Researcher: The target is a bacterial SCP2 domain-containing protein.

Target sequence: MRVAVFPSDEWLRIYRDRINGSHEYREAALQWEGGIAFVFEAEPNKGVPDDLWAWMDLWHGECRDAHMIEPDGGAAAPYVIRAPYTRWKDVLHGDLDPVKGMMQGKLKLQGDLPTIIRYVRAANELVHLTMTVPTEFLDEAYAR

Starting binder sequence: DKKEELKKKFQKIFKELENGGEESFERVKEAFESLMKEGMEVFDDDDSFYDFFLEVLKEFVKKN

The predicted pose of the binder on its target:
Amino acid sequence: MRVAVFPSDEWLRIYRDRINGSHEYREAALQWEGGIAFVFEAEPNKGVPDDLWAWMDLWHGECRDAHMIEPDGGAAAPYVIRAPYTRWKDVLHGDLDPVKGMMQGKLKLQGDLPTIIRYVRAANELVHLTMTVPTEFLDEAYAR
Amino acid sequence: DKKEELKKKFQKIFKELENGGEESFERVKEAFESLMKEGMEVFDDDDSFYDFFLEVLKEFVKKN
């Protein structure tokens, strides 16, 4: 089984394939319009010396594109979610609920929380699908 | 009690957010934001309210 480093272009390509294969996501997100930029804020002691940005073009139940981007490419996205890299690991491990994290400020949302809640079923499926990607975490790959 | 009243209000809001049309969405957003402020005042601290909110949301998702 091939593993991909989280976060990376390869990880996002696999994740995109998982999303596009999910009937549950397609139904729950059918009306969703808006790309999301994800920021993995720097933690130099974990092999993340600078902020990393990812883009996901989510539109009407599909992920039309997903890749790592330069920061200036994502700043105008309708939704931007920022957190330290290790907090994103917590999300992928199921240790941090993203909606709760947003309310607590552990995940910093630039966007519209009521709209996120409207699509909570889609958000739940997106989190579930991250757990289906064969993953090596960047800080663990770096520490080798 | 205040928490049970709040739970019923959130259940109604979640239903309206999920099932409402675009024409009502802005009104429901305003109601949601107002209810969030009301909920913050019912609980002694924010994390207790956020746990309550999440449990009500999870129940809503499970029932539908």

Modeller: All structures and binding outcomes here are computed predictions, not measurements.

Researcher: What happens with Glu18→Asp, Tyr50→Trp and Val61→Ile in the binder?

Modeller: That candidate ranks far worse than the starting design, our reference. In the reference, Glu18 and Val61 engage target Arg121, while Tyr50 lies against target Lys100, Met103 and Gln104. The candidate has no reliable pose, so contacts cannot show which change is responsible.

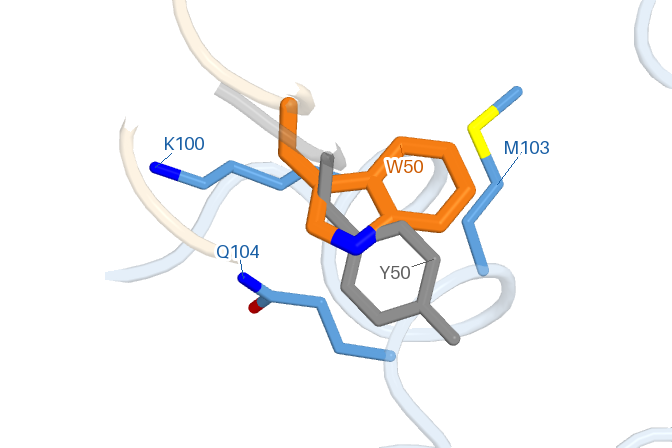
Tyr50→Trp beside target Lys100, Met103 and Gln104, with the old side chain gray, the new one orange and target residues blue. Throughout, dashed lines are the polar contacts of just the one model drawn; the discussion ignores those that don't recur across predictions.

Researcher: And Glu18→Asp with Phe25→Tyr and Phe53→Met?

Modeller: These are predicted to weaken binding greatly. Phe25 originally rests on target Thr115 and Arg118, and Phe53 on target Met103 and Ile117. The shorter aspartate might struggle to keep Glu18's salt bridge to target Arg121, but the new placement is too uncertain to tell.

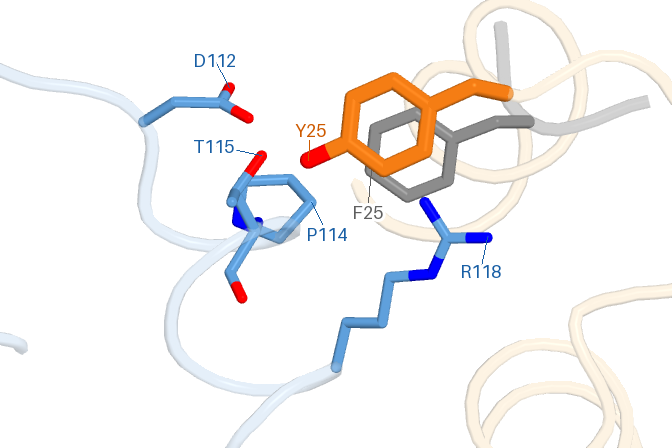
Phe25→Tyr, laid onto the reference pose, near target Thr115 and Arg118.

Researcher: What about Phe53→Met with Lys58→Arg?

Modeller: The pair comes out far behind in the prediction, without a dependable pose. Lys58 only grazes target Asp97, so I suspect the swap of Phe53's rigid ring for a flexible chain against target Met103 and Ile117, though neither change is tested alone.

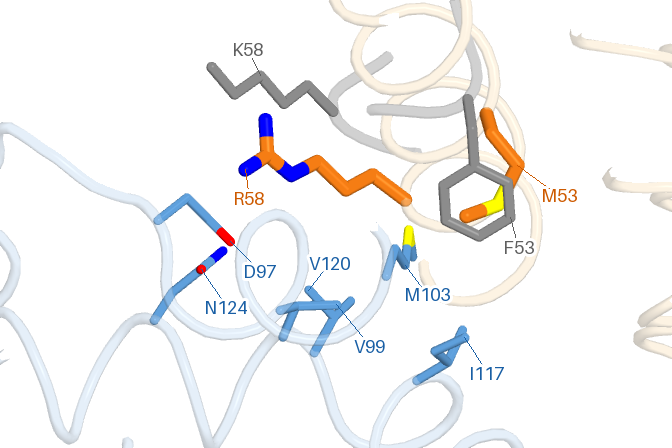
Phe53→Met and Lys58→Arg with target Asp97, Met103 and Ile117.

Researcher: How do Phe25→Leu, Tyr50→Leu and Leu54→Phe fare?

Modeller: They are expected to reduce affinity sharply. Leu25 keeps target Arg118 but drops Thr115, Leu50 loses target Lys100 and the hydrogen bond to Met103's backbone, and Phe54 keeps target Lys100 but drops Asp97. Binder Lys29 gains a hydrogen bond to target Thr115, apparently too little to compensate.

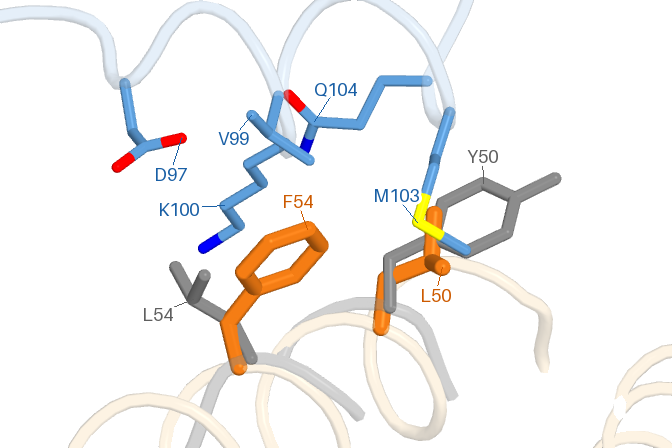
Tyr50→Leu and Leu54→Phe with target Asp97, Lys100, Met103 and Gln104.

Researcher: What do Lys29→Arg, Val61→Ile and Asn64→Ile do?

Modeller: This candidate ranks worse. Arg29 preserves the salt bridge to target Asp112 and the contact with Pro114. Ile61 shifts its packing from target Arg121 to Val120 and Asn124, while Ile64 settles against Arg121. These plausible contacts do not explain the decline.

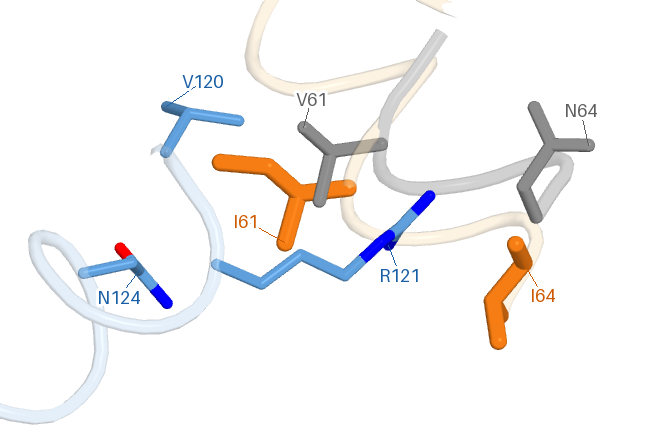
Val61→Ile and Asn64→Ile with target Val120, Arg121 and Asn124.

Researcher: And Glu33→Asp with Tyr50→Leu?

Modeller: Binding is predicted to weaken greatly. Binder position 33 only brushes target Pro114 either way. Leu50 still meets target Met103 and Gln104, but misses Lys100 and has no hydroxyl to offer Met103's backbone. Those losses are the likelier cause in this setting.

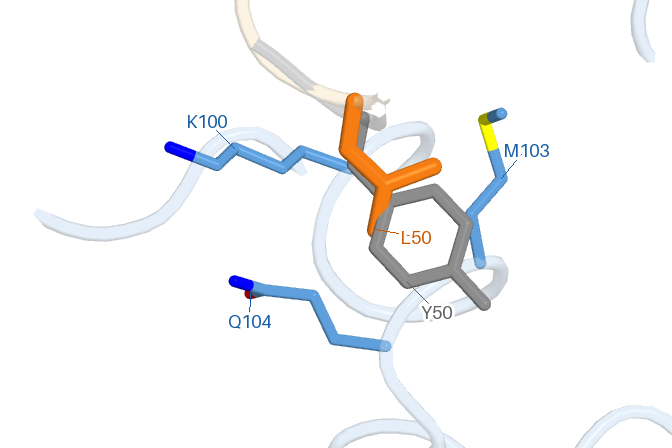
Tyr50→Leu with target Lys100, Met103 and Gln104.

Researcher: What about Glu18→Asp, Phe32→Ile and Leu57→Tyr?

Modeller: Together they rank far worse, and the starting design remains the reference. Phe32 covers target Pro114 and Ile117, and Leu57 covers target Ile117 and Val120. Shrinking one and enlarging the other may spoil that hydrophobic fit, but no trustworthy pose emerges to check.

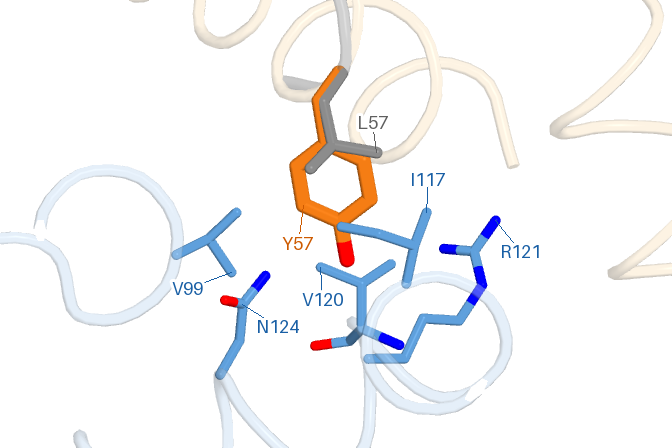
Leu57→Tyr, laid onto the reference pose, near target Ile117 and Val120.

Researcher: How do Asp1→Met, Leu54→His and Phe60→Tyr fare?

Modeller: They are predicted to strengthen binding, and this candidate becomes the reference. His54 retains leucine's packing against target Asp97 and Lys100 and adds a hydrogen bond to Asp97. Binder position 1 still has no lasting contact, and position 60 only skims target Arg121.

Elsewhere, binder Glu18 gains packing against Arg121, Asp47 loses its hydrogen bond to target Gln104, and Leu57 leaves target Ile117. A polar ring beside charged residues plausibly explains the gain, although His54 is not tested alone.

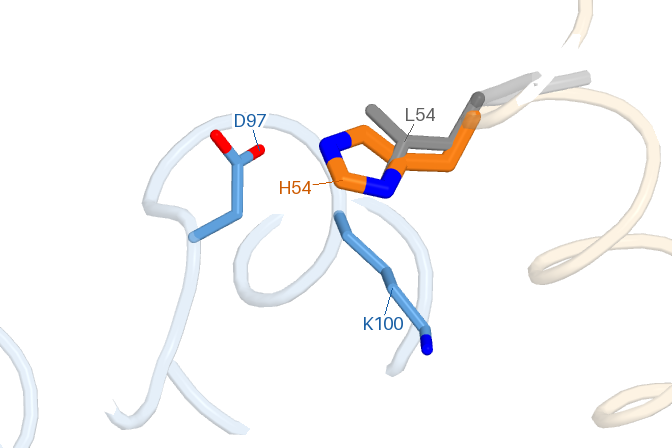
Leu54→His with target Asp97 and Lys100.

Researcher: What follows from Phe25→Met, Leu57→Met and Tyr60→Ala?

Modeller: Expected affinity falls steeply. In the reference, Phe25 meets target Thr115 and Arg118, Leu57 meets target Val120, and Tyr60 is peripheral. Flexible methionines and a missing ring could loosen the interface or the binder's own fold, but the candidate cannot be placed reliably.

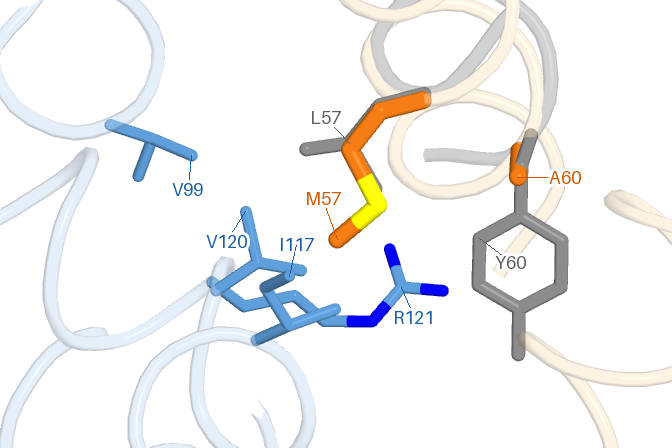
Leu57→Met and Tyr60→Ala, laid onto the reference pose, near target Val120 and Arg121.

Researcher: And Phe14→Tyr, Asp47→Thr and Phe53→Lys?

Modeller: That candidate comes out far behind in the prediction, and it docks differently. Tyr14 meets target Leu113 instead of Ile117, and Thr47 has no stable partner. Lys53 abandons target Met103 and Ile117 to hydrogen-bond with Leu109's backbone. The cost of burying a charge on a hydrophobic patch may drive the rearrangement.

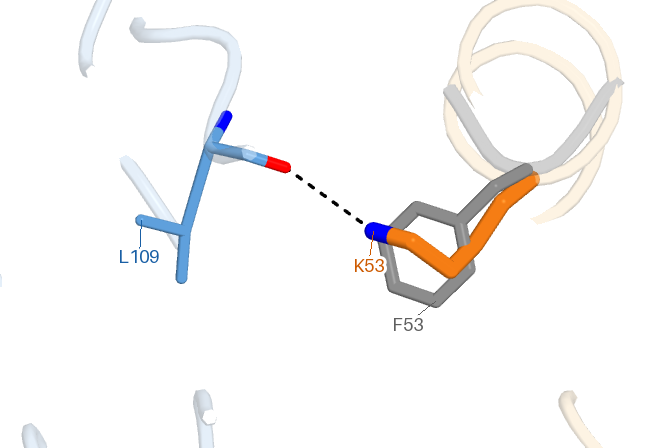
Phe53→Lys near target Leu109, with the old binder laid onto the new pose.

Researcher: What about Glu18→Phe, Phe25→Trp and Phe53→Ile?

Modeller: They rank far worse. Phe18 trades the salt bridge to target Arg121 for packing against Arg118 and Val120. Trp25 adds target Pro114, while Ile53 keeps only target Met103. Binder Glu22 also loses its salt bridge to Arg118, and Leu17 shifts from Ile117 and Arg118 to Pro114. The added aromatic bulk seems a poor substitute for what it displaces.

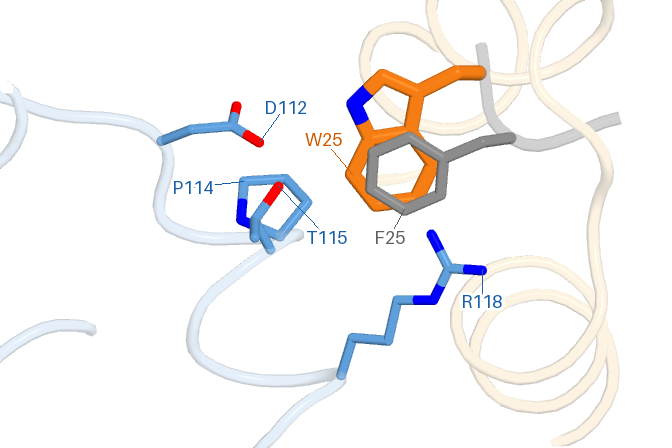
Phe25→Trp with target Pro114, Thr115 and Arg118.

Researcher: How about Phe25→Asn with Asn64→Glu?

Modeller: The pair is expected to reduce affinity greatly. Asn25 hydrogen-bonds to target Arg118 but gives up the ring's packing there and on Thr115, and binder Phe32 loses target Ile117. Position 64 stays marginal. This suggests that a hydrogen bond cannot replace nonpolar coverage at position 25.

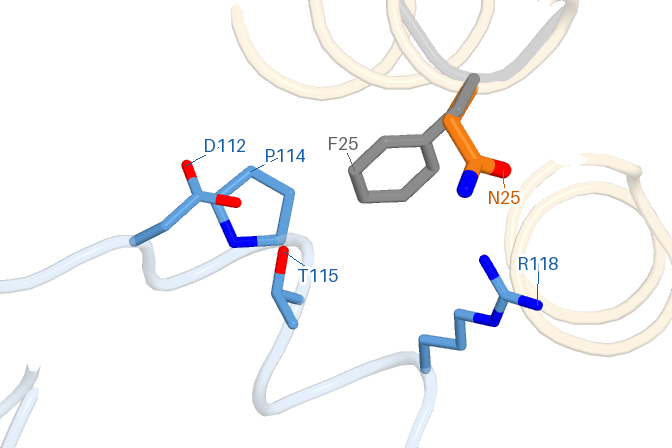
Phe25→Asn with target Thr115 and Arg118.

Researcher: And Leu17→Asp, His54→Glu and Asn64→Ser?

Modeller: Predicted binding is much weaker, with no credible pose. Leu17 normally lies against target Ile117 and Arg118, His54 bonds to target Asp97, and Asn64 hardly reaches the target. Asp17 would put a charge beside a hydrophobic residue and Glu54 would face another acid, so either could be harmful.

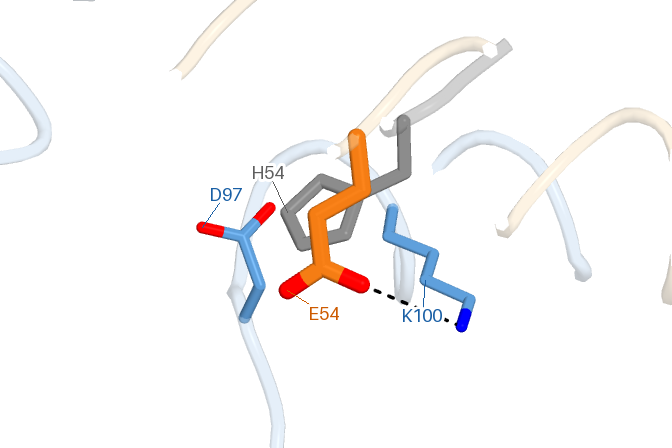
His54→Glu with target Asp97 and Lys100.

Researcher: What do Ile13→Ala and Phe53→Val do?

Modeller: They come out ahead in the prediction, and both join the reference. Position 13 has no persistent target contact before or after. Val53 keeps target Met103 but releases Ile117. Binder Leu17 stops packing against target Arg118, and binder Glu33 settles on target Pro114, near the like-charged Asp112.

The contacts do not readily explain the gain, though smaller side chains may let the helices seat differently. Position 53 evidently can do without a ring, at least alongside Ala13.

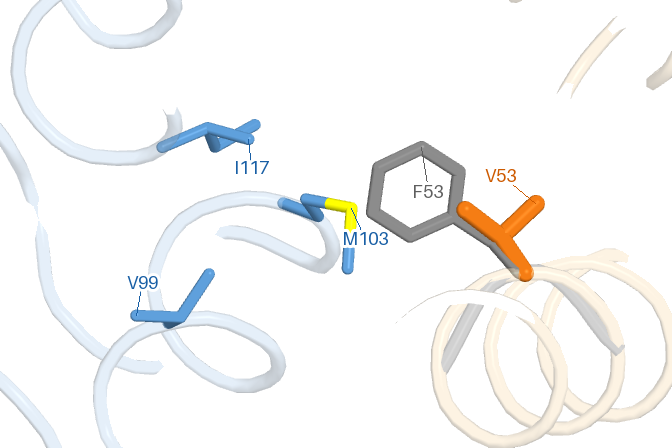
Phe53→Val with target Val99, Met103 and Ile117.

Researcher: What about Glu33→Asn with Tyr50→Leu?

Modeller: Predicted binding is essentially unchanged, so the reference stays. Asn33 removes the like charge near target Asp112 but mostly withdraws from Pro114. Leu50 keeps target Met103 and Gln104, while binder Met36 loses Met103. In this reference Tyr50 already lacks its hydrogen bond and its contact with target Lys100, which may be why leucine is now tolerated.

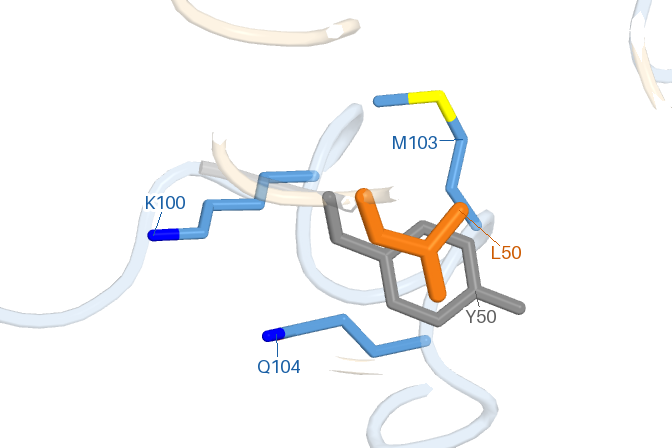
Tyr50→Leu beside target Lys100, Met103 and Gln104.

Researcher: And Gly20→Lys, Ser24→Glu and Phe25→Leu?

Modeller: These are expected to enhance affinity, making this candidate the reference. Lys20 keeps glycine's backbone hydrogen bond to target Arg118, and position 24 still has no steady partner. Leu25 holds Arg118 but leaves target Thr115, which now hydrogen-bonds to binder Lys29. Binder Glu22 loses its salt bridge to Arg118.

A smaller residue at 25 may make room for Lys29, but that bond also appears in the earlier, poorly ranked Leu25 and Asn25 candidates, so it cannot be the whole explanation.

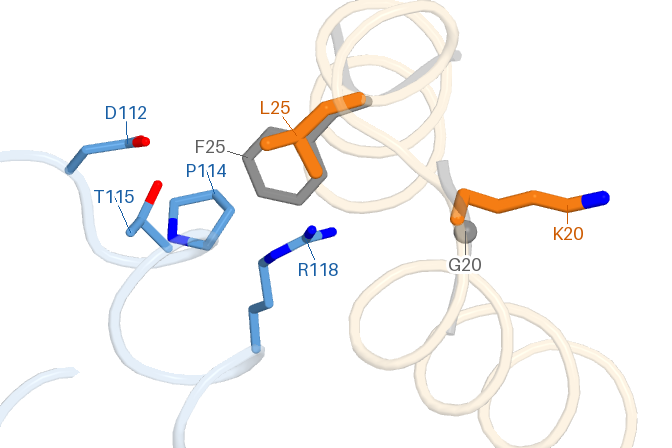
Phe25→Leu and Gly20→Lys with target Thr115 and Arg118.

Researcher: How do Lys15→Ser and Glu41→Lys fare?

Modeller: The candidate ranks about level, and neither change is kept. Neither position engages the target consistently before or after, which fits a neutral result.

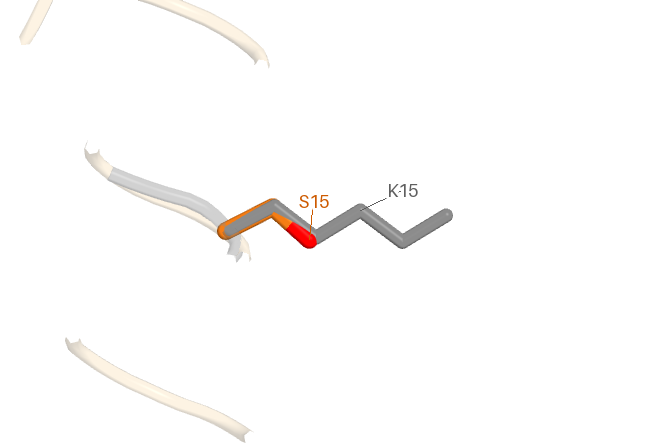
Lys15→Ser, with no target residue close enough to draw.

Researcher: What happens with Leu17→Met, Lys29→Pro and Tyr50→Thr?

Modeller: They are predicted to weaken binding severely, and the pose becomes uncertain. Proline cannot reproduce Lys29's bonds to target Asp112 and Thr115, and may disrupt the binder's second helix. Met17 could also disturb packing against target Pro114 and Ile117, and the short Thr50 may not reach target Met103 and Gln104.

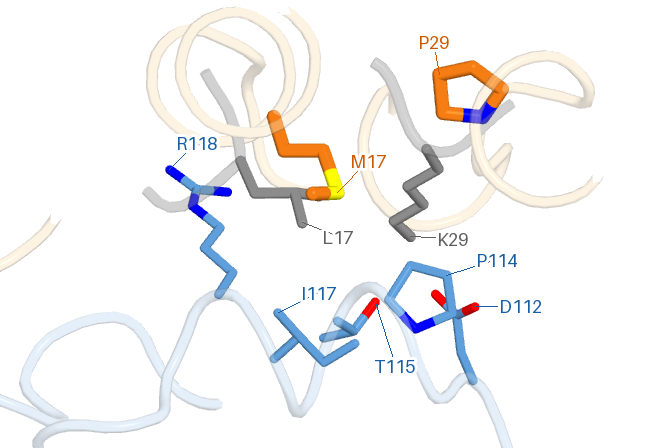
Leu17→Met and Lys29→Pro with target Asp112, Pro114, Thr115 and Ile117.

Researcher: Which design is best overall?

Modeller: The current reference, which ranks far better than the start and has a confidently predicted interface. It carries Asp1→Met, Ile13→Ala, Gly20→Lys, Ser24→Glu, Phe25→Leu, Phe53→Val, Leu54→His and Phe60→Tyr.

Final binder sequence: MKKEELKKKFQKAFKELENKGEEELERVKEAFESLMKEGMEVFDDDDSFYDFVHEVLKEYVKKN

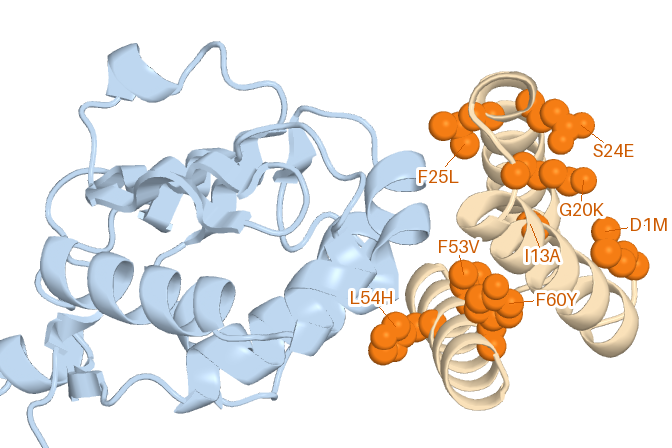
The whole final complex, with the target pale blue, the binder pale orange and side chains that differ from the start as orange spheres.

Researcher: So what does this target want from a binder?

Modeller: The predictions favor a hydrophobic center. Binder Phe14, Leu17 and Phe32 cover the target's Pro114 and Ile117 patch, binder Met36, Tyr50 and Val53 surround target Met103, and binder Leu57 and Val61 cover target Val120. Leucine or phenylalanine suits position 25 against target Arg118, and valine or phenylalanine suits position 53.

Around that center, they favor matched polar partners: Glu18 for target Arg121, Lys29 for target Asp112 and Thr115, Asp51 for target Lys100, and His54 for target Asp97. The binder's backbone also bonds to the two target arginines at positions 17, 20 and 61.

They disfavor candidates with a charge at 17 or 53, an acid at 54, proline at 29, a small polar residue at 25 or a replacement for Glu18. Tyr50 appears worth keeping wherever it makes its hydrogen bond, and extra aromatic bulk at the interface brings no predicted benefit. Because the changes come in groups, each preference is an inference that may depend on the surrounding residues.